User: The target is a peroxiredoxin family protein from Intrasporangiaceae.

Target sequence: MLPNGSPFPQLSLPTPGGDELVLPAATQGGYAVVLVYRGAWCPYCVGQLRSFATRHDLLMAENITTVALSADSRATARQTVQDLHIPFAVGCEADVPKVAKALECYTDPDMTFFQSSGFVLDTDGNIMLSLYSSGPIGRLGPADVSGFVNRRRDKNGATAS

Starting binder: GADLYEVRIQLDGVPYTLYVSEDPDDDVLVALSDDDEDVLTLEVDPDGEVSITERFDPDDDERERLREVQEPGRHESAAEQAAAVREVLA

A model of the two together, with the target as the first chain:
Amino acid sequence: MLPNGSPFPQLSLPTPGGDELVLPAATQGGYAVVLVYRGAWCPYCVGQLRSFATRHDLLMAENITTVALSADSRATARQTVQDLHIPFAVGCEADVPKVAKALECYTDPDMTFFQSSGFVLDTDGNIMLSLYSSGPIGRLGPADVSGFVNRRRDKNGATAS
Amino acid sequence: GADLYEVRIQLDGVPYTLYVSEDPDDDVLVALSDDDEDVLTLEVDPDGEVSITERFDPDDDERERLREVQEPGRHESAAEQAAAVREVLA
């Protein structure tokens, strides 16, 4: 697993809108949660994306940006963003063997999709929390990300003085 | 069934491992750190989301019993494992 305190690997992924999602650069200056999800066919993934979409404004008020990524096609990811009214960036068409190796994510046996994983990044793009699942169960929720960041926000402030 | 998903969490530099089934009926699960020195209490809700509820410092007896009740294959379900963990912590 990627160690806490290490920089999140550099990744570049297309998005449904045609822009590229470049990590960790896209989230620098704020805290971030990076959701690696299995695909739109997974009801647990849809539920997670919906919960982060619902809480997005509250997380943003706490300087926490959500991003998500998967191997879904651009068309599938576009439909997901539209159906769930996702207000944050969703990377699509990920190269599963390459990205899973970089993030150390579990995959299906044929390496066609990621299993669930999540990362919380500090304002410099370094990993504060990592959670890896070998399947659909065991994923970050928005309330716990908020609580986790806020508890550590004080700790970071103390070290910055 | 018999298949478990491995969930790994790293928090404050400490890695933890948890095993969950496809039926997350249990509200409270406990993860031990990879060296069995630290314990992390977790909840998995019906949507499969993991909440970190508390961290505490078990004594040597609690640590050994937590390791024993969480051995792979010890219980038929995640619910039975969670109940055994709660009993150790009571």
């Amino acid at each position: 697993m990627l160690p806490n305190g290490s920089p999140f690997p550099q990744l570049s992924l297309p998005t449904p809108g045609g822009d590229e999602l470049v990590l960790p650069a896209a989230t620098q200056g704020g805290y971030a949660v990076v959701l690696v999800y299995r695909g739109a066919w997974c009801p647990y993934c849809v539920g997670q994306l919906r919960s982060f979409a619902t809480r997005h404004d509250l997380l943003m008020a706490e300087n926490i940006t959500t991003v998500a990524l998967s191997a879904d096609s651009r068309a599938t990811a576009r439909q997901t963003v539209q159906d769930l009214h996702i207000p944050f960036a969703v990377g699509c068409e990920a190269d599963v063997p390459k990205v899973a190796k970089a993030l150390e994510c579990y995959t299906d046996p044929d390496m066609t999709f990621f299993q669930s994983s999540g990362f919380v990044l500090d304002t410099d793009g370094n990993i504060m929390l990592s959670l890896y699942s070998s399947g659909p169960i065991g994923r970050l929720g928005p309330a716990d990300v908020s609580g986790f960041v806020n508890r550590r926000r004080d700790k970071n402030g103390a070290t910055a003085s | 069934g018999a298949d478990l998903y491995e969930v790994r969490i790293q928090l404050d530099g400490v890695p933890y491992t948890l095993y969950v089934s496809e039926d997350p009926d249990d509200d409270v699960l406990v993860a031990l750190s990879d060296d069995d020195e630290d314990v992390l209490t977790l909840e998995v809700d019906p949507d499969g989301e993991v909440s970190i509820t508390e961290r505490f410092d078990p004594d040597d007896d609690e640590r050994e019993r937590l390791r024993e009740v969480q051995e792979p294959g010890r219980h038929e379900s995640a619910a039975e494992q969670a109940a055994a963990v709660r009993e150790v912590l009571a």

Reply: Every structure and binding outcome here comes from a model, not from a measurement.

User: Does V to L at position 20 strengthen the binder's predicted hold on the target?

Reply: No, predicted binding stays roughly where it was, so the parent sequence stands. In the binder's second strand, either hydrophobic side chain rests against the target's I137, and the extra carbon adds no new partner.

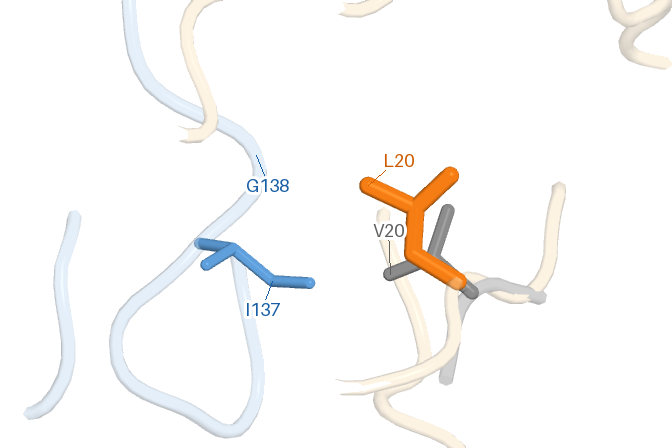
V to L at position 20 near target I137 and G138, with the old side chain gray, the new one orange and target residues blue. The close-ups each come from a single predicted structure, whose polar contacts are dashed; the description keeps to bonds found in a majority of the models.

User: What is the predicted effect of E to K at position 49?

Reply: None. In the binder's fifth strand, E49 hydrogen-bonds to target S51 and lies against target R139, while K49 touches target G141 instead. Even reversed charge is tolerated, suggesting those glutamate contacts contribute little.

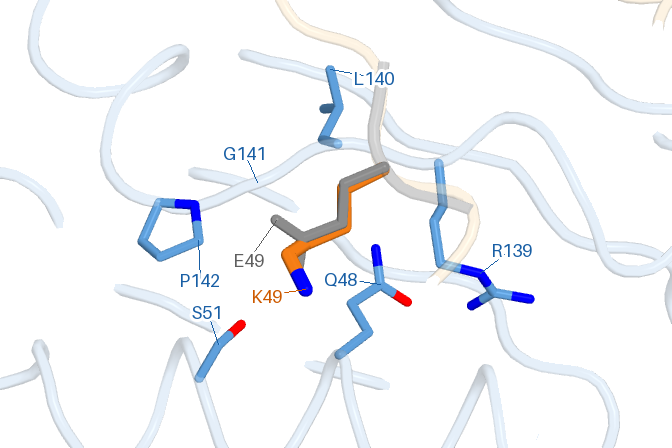
E to K at position 49, with target S51, R139 and G141.

User: What does Q to H at position 10 do to predicted affinity?

Reply: It leaves it about the same. Both residues, in the binder's first strand, cover the target's M1, P3 and N4 and pair backbones with its S130. Histidine trades a hydrogen bond to the N4 side chain for one to the target's L2 backbone, apparently an even exchange.

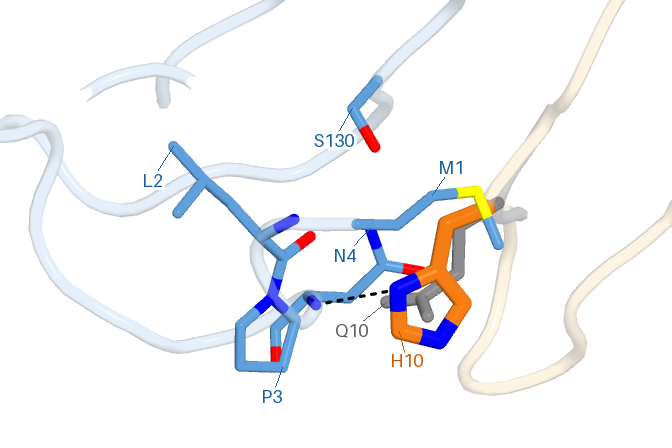
Q to H at position 10, with target M1 through N4 and S130.

User: In which direction does E to Q at position 6 push predicted binding?

Reply: Nowhere; it stays put. Glutamine keeps the hydrogen bond to target Y106 and the backbone bonds to target S134, so this first-strand position seems not to need a negative charge.

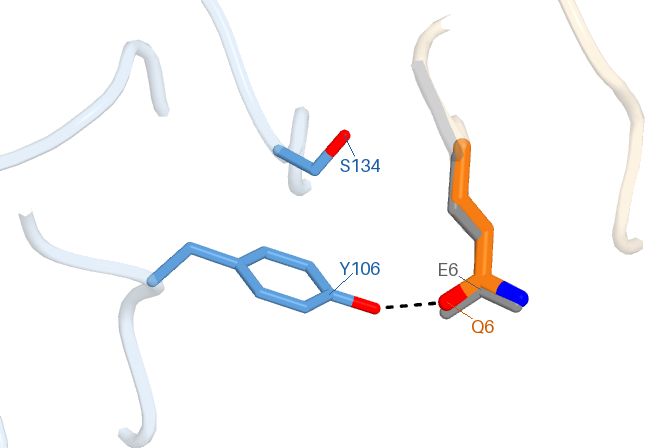
E to Q at position 6, with target Y106 and S134.

User: With E to R at position 6 and D to E at position 35, is the mutant predicted to bind more tightly than the parent sequence?

Reply: Yes, more tightly, and it becomes the parent sequence. R6 keeps the backbone bonds to target S134 but loses the bond to target Y106, while binder loop residue 35 makes no steady target contact either way. The contacts don't explain the gain, and this mutant cannot separate the mutations.

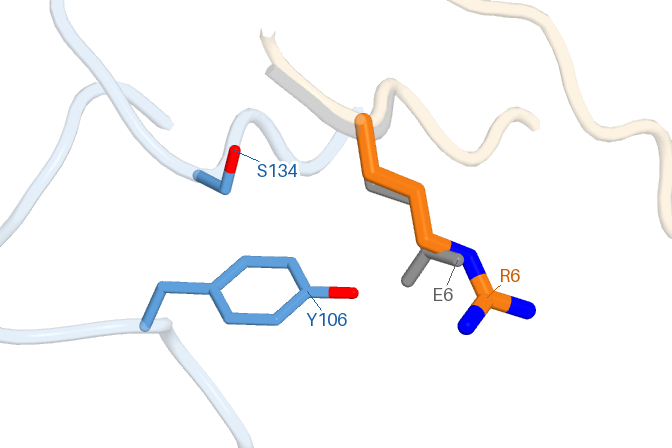
E to R at position 6, with target Y106 and S134.

User: Does L to A at position 11 strengthen the predicted hold?

Reply: No, predicted binding gets weaker. L11, ending the binder's first strand, nestles against target L129 and F148. Alanine still touches F148 but no longer reaches L129, probably leaving this hydrophobic patch underfilled.

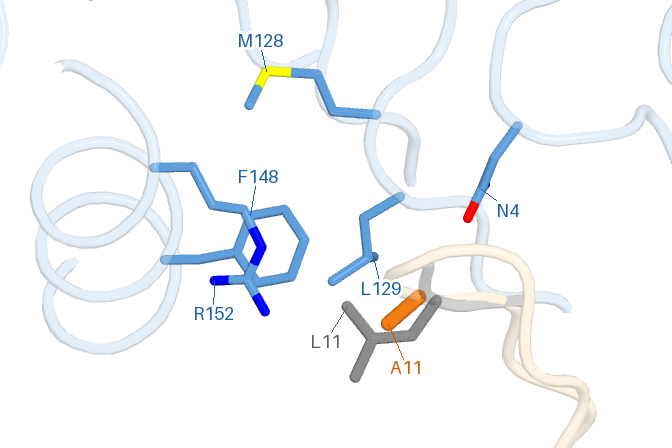
L to A at position 11, with target L129 and F148.

User: What is the predicted consequence of E to W at position 22?

Reply: Decline. The binder's loop residue E22 only grazes target Y44 and I137, whereas tryptophan presses against both and hydrogen-bonds to Y44. However, binder P24 comes away from I137, so the bulky ring may disrupt the surrounding fit.

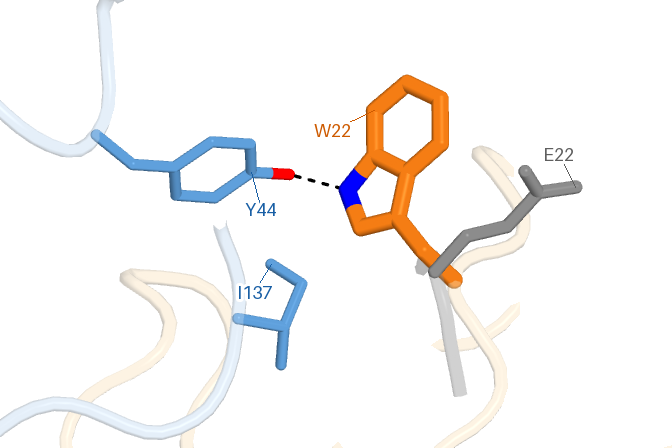
E to W at position 22, with target Y44 and I137.

User: What does V to R at position 20 do to predicted affinity?

Reply: It reduces it sharply. Arginine still touches target I137, but binder P24 loses that contact and binder E49 leaves target R139. Since valine and leucine both suit this spot, a long, charged side chain is probably a poor match for its hydrophobic setting.

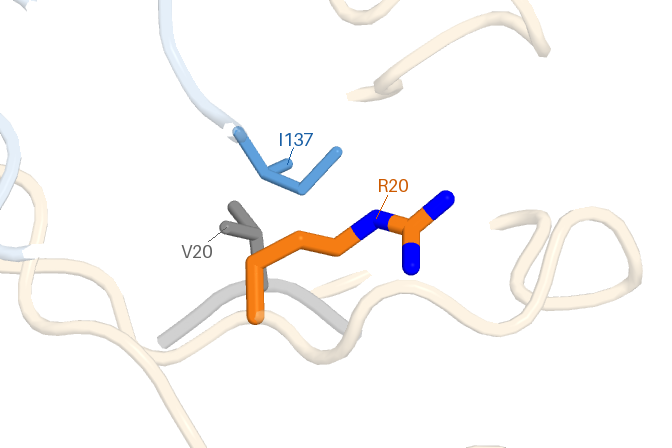
V to R at position 20, with target I137.

User: Which way does D to S at position 12 move predicted binding?

Reply: Downward. D12, in the loop after the binder's first strand, forms a salt bridge with target R152, and serine offers only a hydrogen bond. Binder E54 picks up salt bridges to target R151 and R152, but these apparently don't compensate.

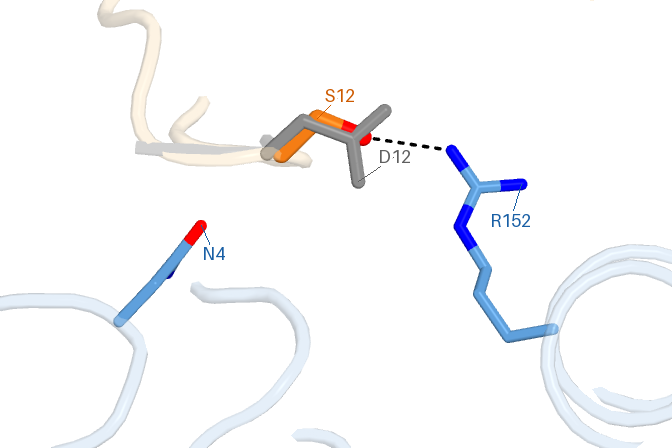
D to S at position 12, with target N4 and R152.

User: Is the mutant with R to E at position 6 predicted to bind more tightly than the parent sequence?

Reply: No, about as tightly, so R6 stays. Glutamate restores the bond to target Y106, and the backbone bonds to target S134 persist. Arginine therefore seems unnecessary for the earlier gain, which may owe more to binder E35, though no contact shows how.

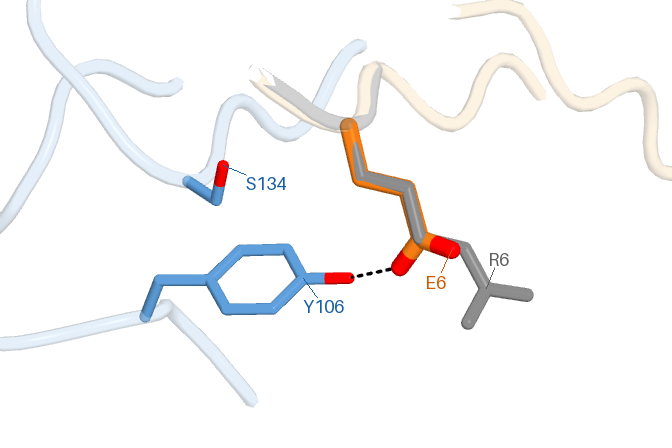
R to E at position 6, with target Y106 and S134.

User: Do L to V at position 11 and E to Y at position 22 strengthen the predicted hold?

Reply: No, predicted binding gets much weaker. V11 keeps target L129 but loses F148 and the backbone bond to target N4. Y22 lies against target Y44 and I137, while binder P24 loses I137. Both mutations resemble earlier setbacks, so either could be responsible.

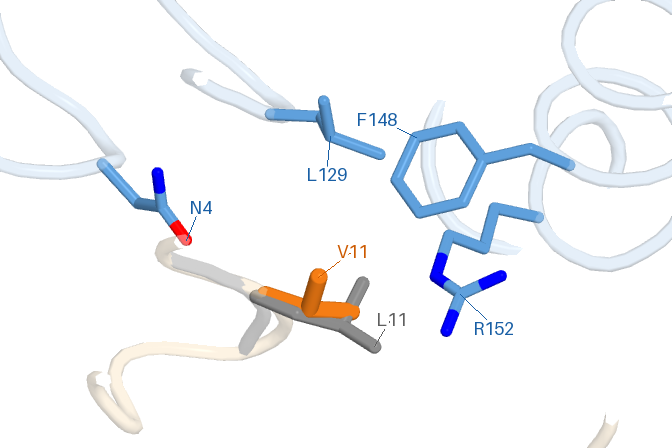
L to V at position 11, with target N4, L129 and F148.

User: How would you sum up the prediction for S to T at position 21 with G to L at position 48?

Reply: A steep decline. Binder loop residue 21 only brushes target I137 either way. G48, in the fifth strand, pairs backbones with target G138 and R139; leucine loses that pairing and leans on target Y44 and I137. The close approach may require glycine, although neither mutation is tested alone.

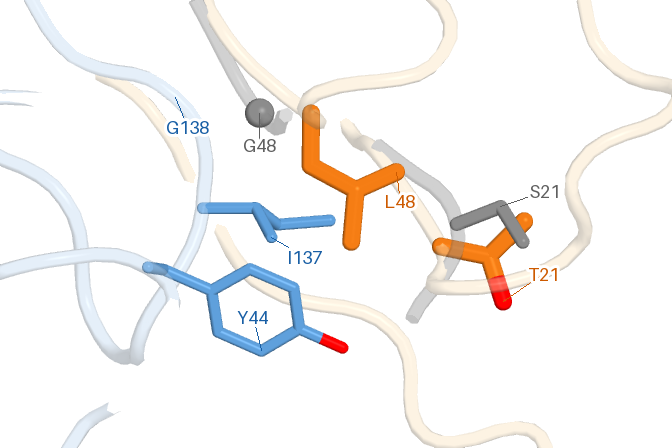
G to L at position 48 and S to T at position 21, with target Y44, I137 and G138.

User: What does S to A at position 21 do to predicted affinity?

Reply: It raises it, and this mutant becomes the parent sequence. Alanine, like serine, scarcely reaches target I137, but elsewhere binder S51 gains a hydrogen bond to target D144. Removing the hydroxyl may let the binder settle differently, so the benefit looks indirect.

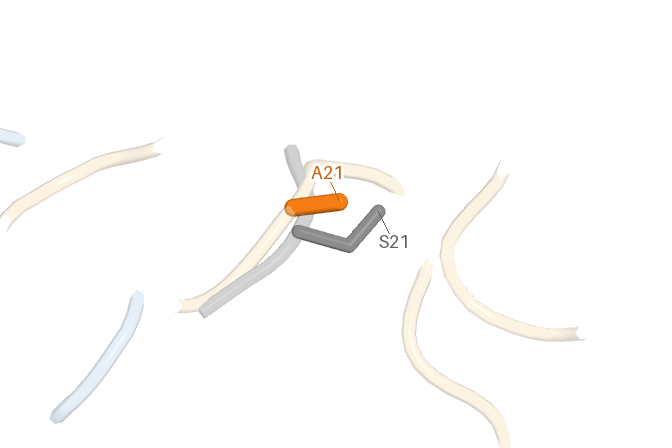
S to A at position 21, with no target residue close enough to draw.

User: In which direction do G to N at position 13 and V to R at position 50 push predicted binding?

Reply: Far downward, and the model cannot place the binder reliably. In the parent sequence, the backbone of loop residue G13 bonds to target N4, while fifth-strand V50 sits against target G138 and pairs backbones with R139. Larger side chains might disturb either site.

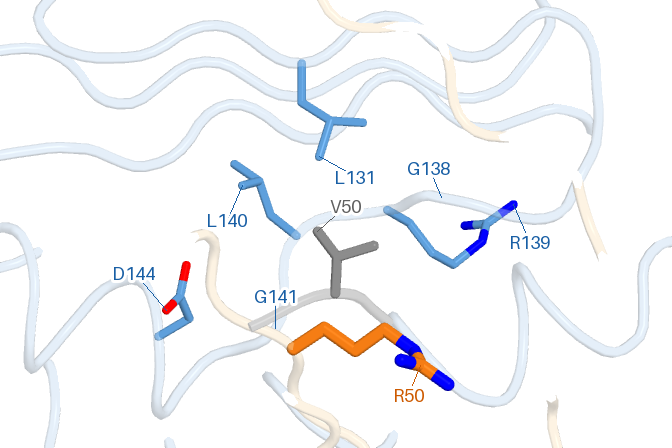
V to R at position 50, laid onto the parent sequence's pose, with target L131, G138 and R139.

User: With E to D at position 49 and S to H at position 51, is predicted binding tighter than for the parent sequence?

Reply: No, it is about as tight. The shorter D49 loses the bond to target S51 and only skims target R139 through G141. H51 keeps the hydrogen bond to target D144 and also rests against it, while binder I52 loses its backbone bond there. These changes may offset each other, or simply matter little.

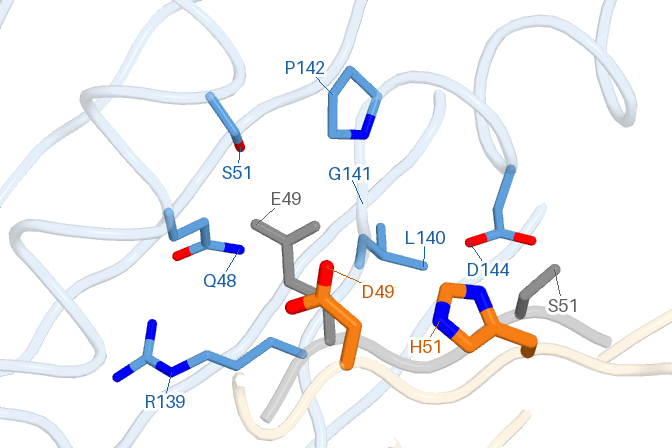
E to D at position 49 and S to H at position 51, with target S51, R139, G141 and D144.

User: Do V to S at position 7 and V to R at position 50 strengthen the predicted hold?

Reply: No, predicted binding is far weaker, with no dependable placement. First-strand V7 normally covers target L131 and S133, and serine offers less hydrophobic surface. R50 appears in both mutants that cannot be placed, making it a suspect, but it is never tested alone.

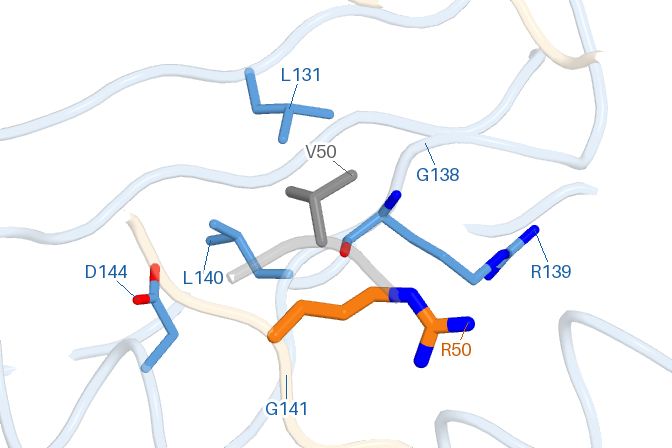
V to R at position 50, overlaid on the parent sequence's pose, with target L131, G138, R139 and D144.

User: Briefly, what is the predicted consequence of V to L at position 50 with I to L at position 52?

Reply: A large decline. L50 retains the contacts with target G138 and R139, but L52 loses its backbone bond to target D144. Binder S51 also lets go of D144, and binder L11 leaves target F148. Valine and isoleucine branch near the backbone and favor strands, so the leucines may distort this one.

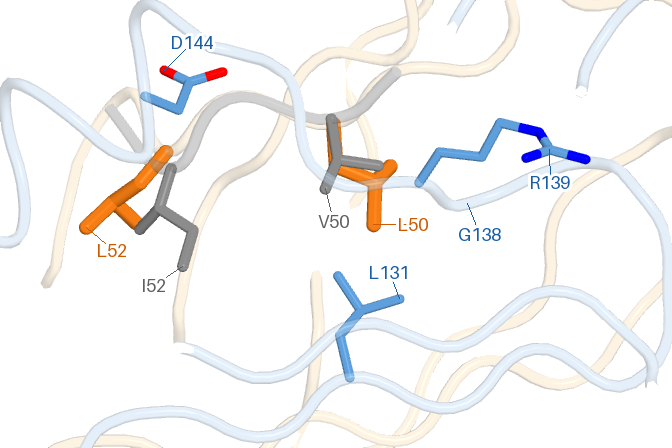
V to L at position 50 and I to L at position 52, with target G138, R139 and D144.

User: What do R to K at position 6 and V to A at position 7 do to predicted affinity?

Reply: They reduce it. K6 preserves the backbone bonds to target S134, but A7 hardly reaches target L131 and S133, and binder Q10 loses its backbone bond to target N4. Given the tolerance at position 6, lost packing at position 7 is the likelier cause.

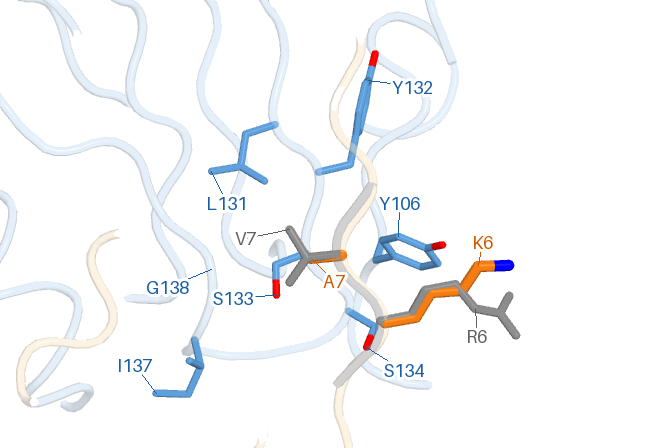
R to K at position 6 and V to A at position 7, with target L131, S133 and S134.

User: Which design comes out best, and what does this target want?

Reply: The best carries E to R at position 6, S to A at position 21 and D to E at position 35. It is predicted to bind far better than the starting binder, with a confidently modelled interface.

Final binder: GADLYRVRIQLDGVPYTLYVAEDPDDDVLVALSDEDEDVLTLEVDPDGEVSITERFDPDDDERERLREVQEPGRHESAAEQAAAVREVLA

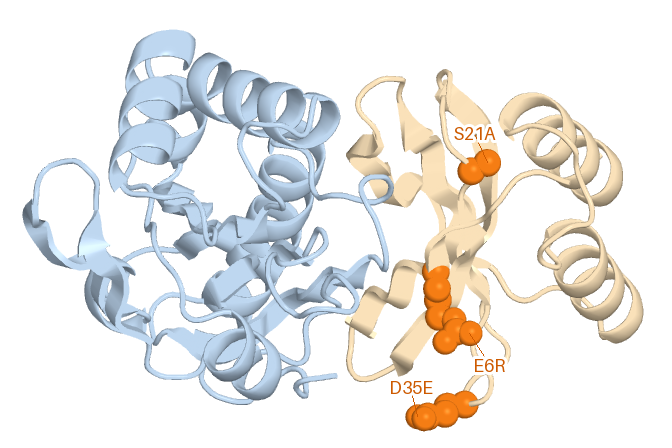
The final complex, with the target pale blue, the binder pale orange and the changed side chains as orange spheres.

The predictions favor backbone pairing along two stretches: binder positions 6, 8 and 10 with target S134, Y132 and S130, and binder G48 and V50 with target G138 and R139. They also favor hydrophobic side chains of fitting size, with V7 on target L131, L11 on target L129 and F148, and valine or leucine at position 20 beside target I137. Binder D12 supplies a negative charge for target R152, and alanine is preferred to serine at position 21. Positions 6, 10 and 49 tolerate the polar replacements tried.

The predictions disfavor shrinking L11, removing the charge of D12, and placing arginine at position 20 or tryptophan at position 22. On evidence from paired mutations only, they also argue against shrinking V7, enlarging G48 or V50, and replacing I52.